The target is a DinB family protein from a Chloroflexota bacterium.

Target sequence: MADTNLAAALAKFTDRVLRWTAQSMEDLSQDEVHFRTYDGQNCIGFEAWHIARTADNLIHFAFEREQPIWMSRNLFEEWGLPKVDQGTGTSYDEVSSWVFPDGATIAGYLNDVADVIVPRIADMTPEYLDSITRIVPQGELPKWEIIGQVIINHSNNHLGQINVGRSMQGKEGLGF

Starting binder: SESELEAFEKMEDLFRGIQRFVERAVRNFLEDNPDEDDEDLQEFVKKLFRAQDKLYDAFEEIFEEFMREEDDDDDDDDQ

Structure prediction before any mutation:
Amino acid sequence: MADTNLAAALAKFTDRVLRWTAQSMEDLSQDEVHFRTYDGQNCIGFEAWHIARTADNLIHFAFEREQPIWMSRNLFEEWGLPKVDQGTGTSYDEVSSWVFPDGATIAGYLNDVADVIVPRIADMTPEYLDSITRIVPQGELPKWEIIGQVIINHSNNHLGQINVGRSMQGKEGLGF
Amino acid sequence: SESELEAFEKMEDLFRGIQRFVERAVRNFLEDNPDEDDEDLQEFVKKLFRAQDKLYDAFEEIFEEFMREEDDDDDDDDQ
């Protein structure tokens, strides 16, 4: 049996999706992060923030009842955005009123989250990864599944939407 | 295990492939329809996002089944 660590794999792919999302934001002005691919869709700045907020909240609060970086570094106040809300299930009318900072600032949050949570994921034991966490709306799942599905797979879908919004604005692709 | 790493590598490659396809489709639409208004482009993009969401759902199911198969792989026939 090859000596592959599931924790190391989850950490690697969490790191990649967070860094790629940060890269997708770095060159965007504040106006450009508010671009919507169509009416009724959330802007691409929201999509990137949502990726970071979800990972931050799951690893810190959902898994350990720790404050996410969003709260402990007072980012909700600095950005003028909701303290608790992660964007999941929030009405379009409410989300459309939010004003995000420029892309470099959003990228900073994504990178800060990766810097903290990726080493933590890499150190998780098999027993910890098998332990159950209850999340909404998915229910009770092992932590490895939450990381794989909600952080890695789901975030890659959101990143794809960001890349479409970049292309619609004439931006270069990320080199995929 | 090494099989788990390979599964994640393949899923990431598939996601990147979908992202490249969708980006190319939007670029081709714009090149082929330089005077098209935003409404037609937005409708095209809506269709692409619906297709992408369906692929995400399928990958989610396949990933879960693959990870379950890894856990069960050694036992059933080697009694």

All structures and binding outcomes here come from computed predictions, not measurements.

## Step 1: F15Q/Y56S

Binder Phe15 lies against target Asn153 and Asn156, while Tyr56 hydrogen-bonds to the target's Gln149 backbone and contacts Asn153, His154 and Asn157. The pair is predicted to be tolerated, without gain, so the parent sequence stays. Gln15 still reaches Asn153, but Ser56 only grazes Asn157. Neither ring seems essential on this polar surface.

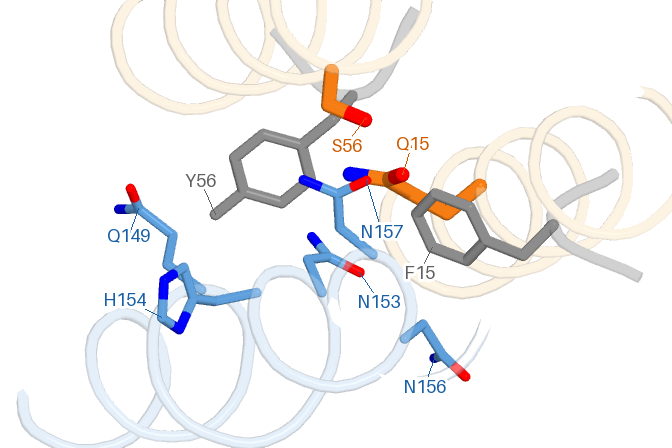
Y56S/F15Q near target Gln149, Asn153, His154, Asn156 and Asn157, with old side chains gray, new ones orange and target residues blue. Only one of the repeated predictions is pictured each time, with dashes for its possible hydrogen bonds; the discussion ignores those that don't recur across predictions.

## Step 2: L30I/M67Q

In the binder, Leu30 brushes target Ser167, and Met67 rests on target Leu6 and Trp144. Computed binding holds about level, and neither edit is kept. Ile30 remains marginal, while Gln67 trades Leu6 for Glu145, suggesting that this edge accepts a polar side chain.

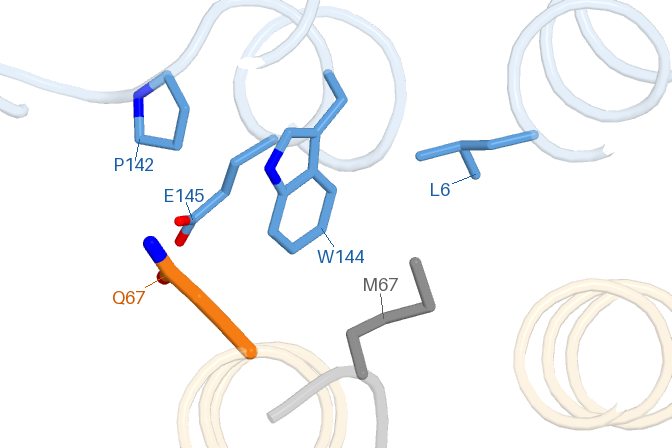
M67Q beside target Leu6, Pro142, Trp144 and Glu145.

## Step 3: M11Q/E12F

On the binder's first helix, Met11 grazes target Asn153, and Glu12 contacts target Phe13 and forms a salt bridge with target Arg16. Computed binding goes up, making this the parent sequence.

Gln11 stays peripheral, while Phe12 spreads across target Phe13, Arg16, Trp20, Ile152 and Asn156. Covering this largely nonpolar patch plausibly outweighs the lost salt bridge, though the edits are not tested separately.

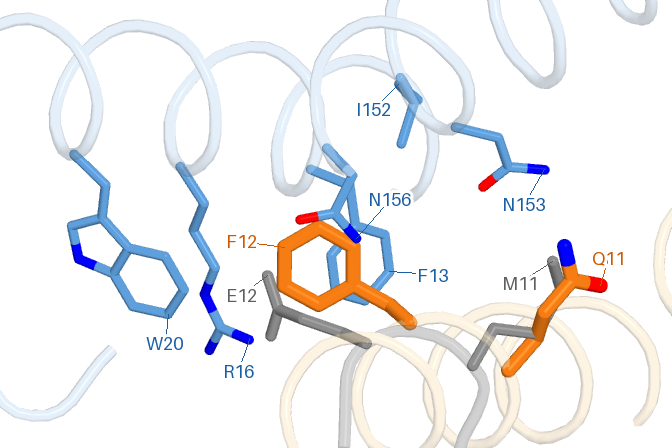
E12F/M11Q with target Phe13, Arg16, Trp20, Ile152, Asn153 and Asn156.

## Step 4: Q19N

Binder Gln19 hydrogen-bonds to the backbone of target Asn156 and sits against Gly160. The predicted effect is strongly positive, and the edit joins the parent sequence.

Asn19 preserves those contacts and adds a hydrogen bond to the Asn156 side chain. One methylene shorter, it probably holds its amide at a better distance where the helices approach closely. Binder Asp53 also gains a hydrogen bond to target Gln161.

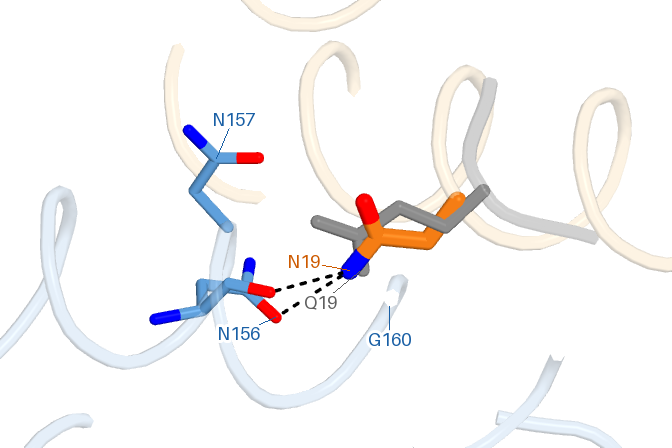
Q19N with target Asn156, Asn157 and Gly160.

## Step 5: E23M

Binder Glu23 hydrogen-bonds to target Ser167. Methionine here underperforms badly in silico and is dropped.

Met23 touches target Asn163, Val164 and Ser167, but without the hydrogen bond. Binder Asn19 also loses its bond to the Asn156 side chain, and binder Arg27 its bond to the target's Lys171 backbone. Nonpolar contact seems a poor substitute for this polar network.

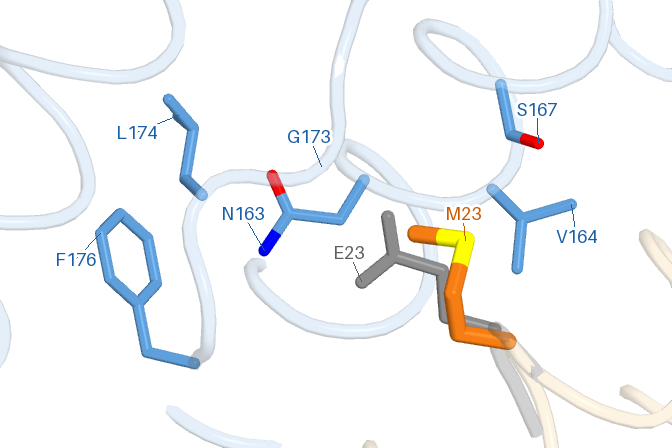
E23M among target Asn163, Val164, Ser167, Gly173, Leu174 and Phe176.

## Step 6: V26I/Y56R

Binder Val26 meets target Val164, and Tyr56 lies along target Asn156 and Asn157. Computed binding goes down sharply, leaving the parent sequence unchanged. Ile26 retains Val164, Arg56 keeps only Asn157, and binder Glu60 loses target Gln149. Crowding at 26 or positive charge at 56 could be responsible.

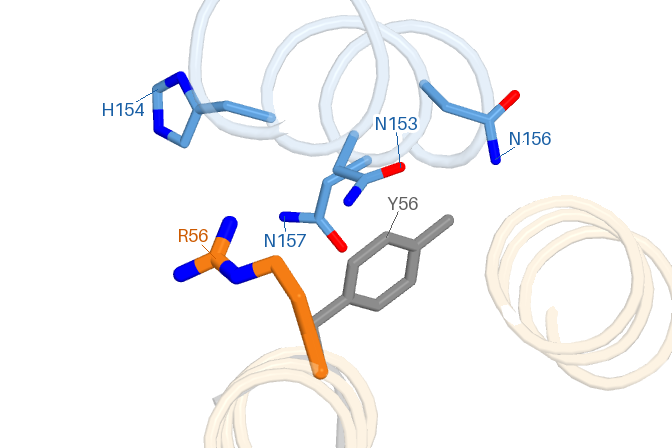
Y56R near target Asn153, His154, Asn156 and Asn157.

## Step 7: D74L

Asp74, in the binder's acidic tail, has no lasting contact with the target. The edit is predicted to be neutral and is not retained. Leu74 also stays clear of the target, which likely explains the indifference.

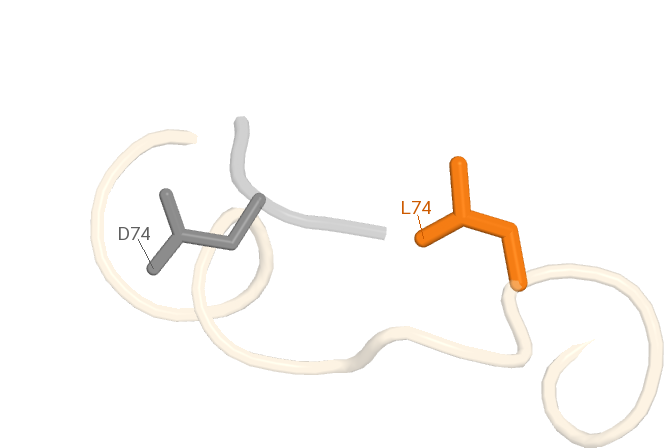
D74L, with the old binder overlaid on the new pose and no target residue close enough to draw.

## Step 8: F12K

Binder Phe12 covers target Phe13, Arg16, Trp20 and Ile152. Lysine performs about equally in silico, and the parent sequence keeps Phe12.

Lys12 retains Phe13 and Ile152 and hydrogen-bonds to target Asn153. Its long hydrocarbon stem may partly stand in for the ring, so aromaticity does not appear to be required.

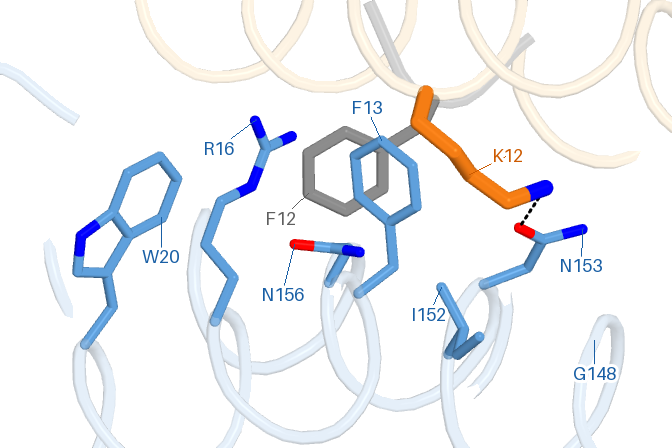
F12K with target Phe13, Arg16, Trp20, Gly148, Ile152, Asn153 and Asn156.

## Step 9: Y56H/E60Q

On the binder's second helix, Tyr56 contacts target Asn156 and Asn157, and Glu60 leans on target Gln149. Computed binding hardly moves, so neither edit is adopted. His56 keeps Asn157, and Gln60 adds a hydrogen bond to the Gln149 backbone. The charge at 60 looks dispensable.

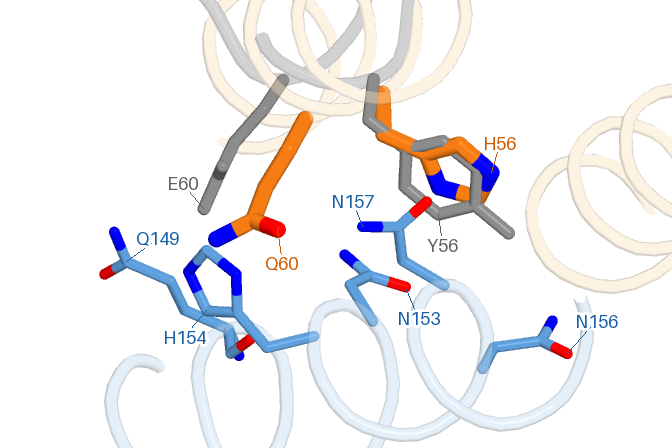
Y56H/E60Q beside target Gln149, Asn153, His154, Asn156 and Asn157.

## Step 10: F12D/E23M

Binder Phe12 occupies the patch around target Phe13 and Trp20, and Glu23 bonds to target Ser167. This combination is predicted to be very damaging and is discarded.

Asp12 forms a salt bridge with target Arg16 and a hydrogen bond to Asn156, but gives up Trp20 and Ile152. Met23 again lacks the Ser167 bond. Since E23M alone causes a large predicted drop, Asp12 cannot be judged separately.

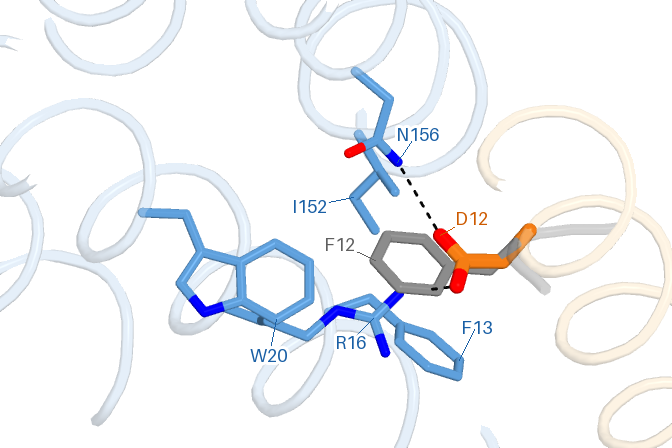
F12D with target Phe13, Arg16, Trp20, Ile152 and Asn156.

## Step 11: L5S/R16Q

Binder Leu5 touches target Asn5 and Ala9, while binder Arg16 lies on target Trp20 and hydrogen-bonds to the Gly175 backbone. The variant outperforms the parent sequence in silico and replaces it.

Ser5 makes only faint contact, and Gln16 fits against target Trp20 and Phe176. Removing a positive charge near the target's own Arg16 may help, but the edits share the credit.

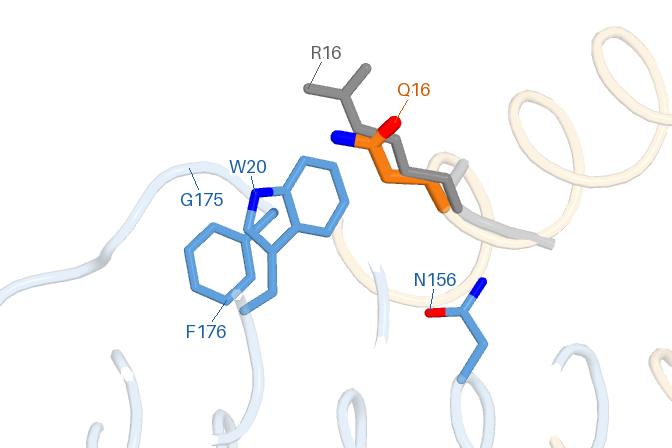
R16Q with target Trp20, Asn156, Gly175 and Phe176.

## Step 12: E23F/K46R/Y56F

Binder Glu23 contacts target Asn163 and bonds to Ser167, Lys46 rests on target Tyr38, and Tyr56 meets target Asn156 and Asn157. The predicted effect is strongly negative, and the set is rejected.

Arg46 and Phe56 keep their predecessors' partners. Phe23 reaches target Gly173 but cannot hydrogen-bond to Ser167, and binder Arg27 loses Ser167 and Lys171. The resemblance to E23M makes position 23 the main suspect.

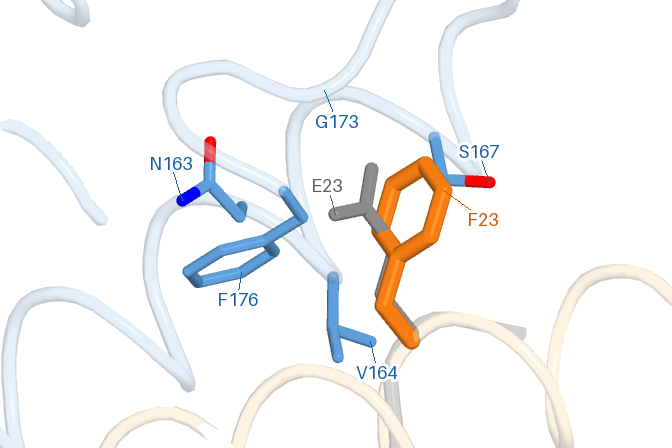
E23F among target Asn163, Val164, Ser167, Gly173 and Phe176.

## Step 13: L41F

Binder Leu41 sits against target Met168. Computed binding goes down, so leucine stays. Phe41 still touches Met168, but nearby binder Val45 loses target Val164, perhaps because the larger ring disturbs a snug hydrophobic cluster.

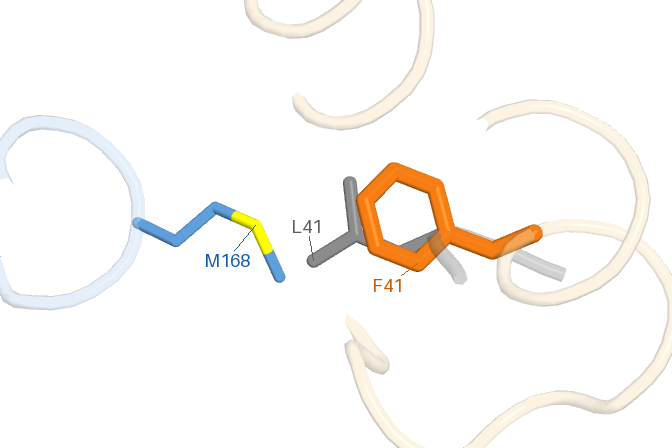
L41F beside target Met168.

## Step 14: R27Y/E60S

Binder Arg27 hydrogen-bonds to target Ser167 and the Lys171 backbone, while Glu60 contacts target Gln149 and bonds to Asn153. The pair underperforms by a wide margin in silico and is not carried forward.

Tyr27 finds no stable partner, and Ser60 scarcely reaches Gln149. Both sites probably benefit from long, flexible polar side chains, though their shares of the loss are unknown.

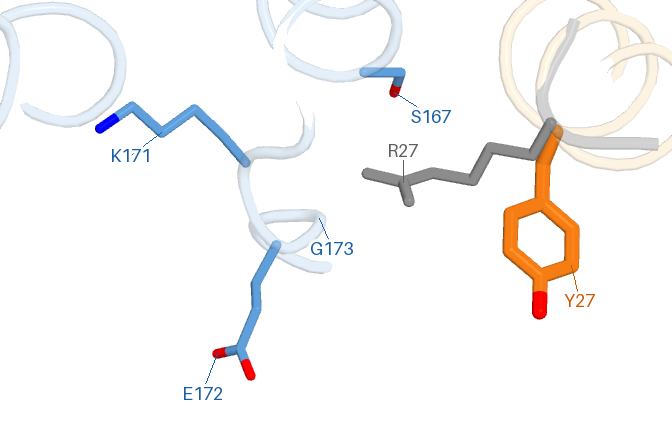
R27Y near target Ser167, Lys171, Glu172 and Gly173.

## Step 15: E4L/E23N/K46R

Binder Glu4 sits near the like-charged target Asp3, Glu23 contacts target Asn163 and bonds to Ser167, and Lys46 lies on target Tyr38. Together the edits are predicted to be advantageous, and all enter the parent sequence.

Leu4 nestles against target Met1, Leu6 and Trp144, and its backbone hydrogen-bonds to Asp3, which binder Ser5 now bonds to as well. Asn23 preserves the Ser167 bond and touches Val164, while Arg46 stays on Tyr38. Exchanging repulsion for hydrophobic contact at 4 is a plausible explanation, but no variant isolates it.

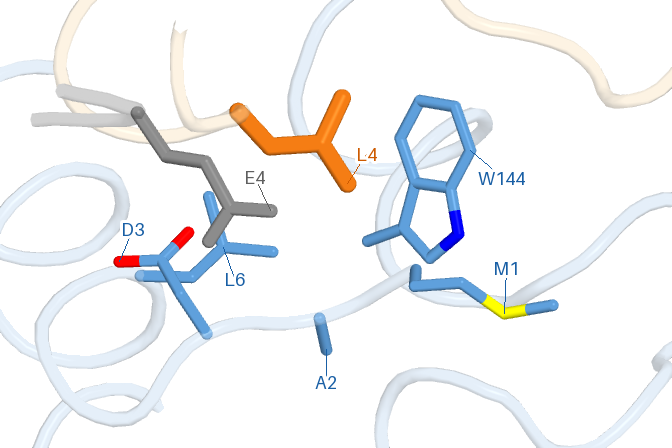
E4L with target Met1, Ala2, Asp3, Leu6 and Trp144.

## Step 16: Y56F

Binder Tyr56 lies along target Asn156 and Asn157. Phenylalanine is predicted to be tolerated, with no advantage, so the parent sequence stands. Phe56 meets the same residues, suggesting that the hydroxyl contributes little.

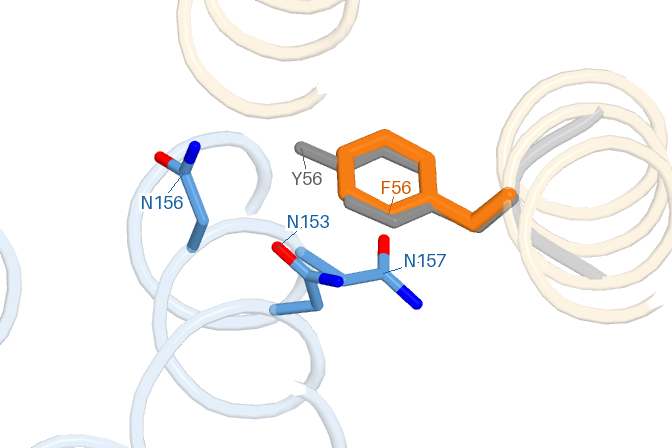
Y56F near target Asn153, Asn156 and Asn157.

## What the predictions favor

The best design comes from step 15 and carries E4L/L5S/M11Q/E12F/R16Q/Q19N/E23N/K46R. Its modelled interface is confident, and its computed binding is far above that of the starting binder.

Final binder: SESLSEAFEKQFDLFQGINRFVNRAVRNFLEDNPDEDDEDLQEFVRKLFRAQDKLYDAFEEIFEEFMREEDDDDDDDDQ

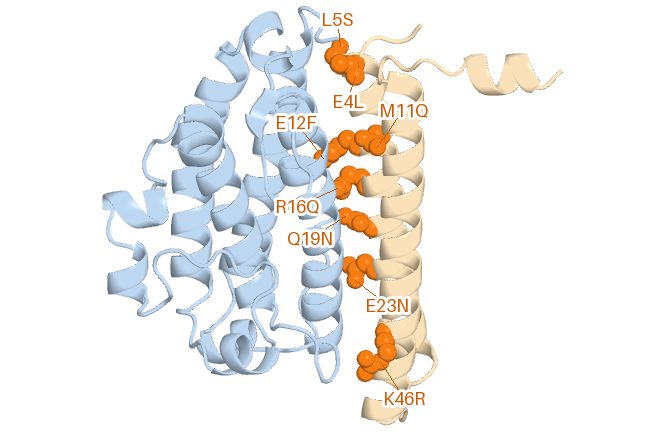
The final complex, with the target pale blue, the binder pale orange and side chains that differ from the start shown as orange spheres.

The predictions favor polar side chains along the target stretch from Asn156 to Ser167. The clearest case is binder Asn19, whose short amide bonds to target Asn156. Position 23 appears to need a hydrogen-bonding partner for Ser167, such as Asn or Glu, with Arg27 alongside. On the second helix, binder Gln52 and Asp53 bond to target Gln161, although neither is varied.

Nonpolar contacts flank this network. Binder Leu4 and Phe8 meet target Leu6 and Trp144, and position 12 suits Phe or a long Lys over target Phe13 and Ile152, with neutral Gln16 nearby on Trp20. At the other end, binder Leu41, Val45 and Phe49 cover the patch formed by target Tyr38, Val164 and Met168. Positions 15, 30, 67 and 74 look permissive, and 56 accepts several uncharged side chains.

The predictions argue against Met at 23 and Phe at 41. With less certainty, because these come only in combinations, they also disfavor Phe at 23, an acid at 4 next to target Asp3, and the pairs V26I/Y56R and R27Y/E60S.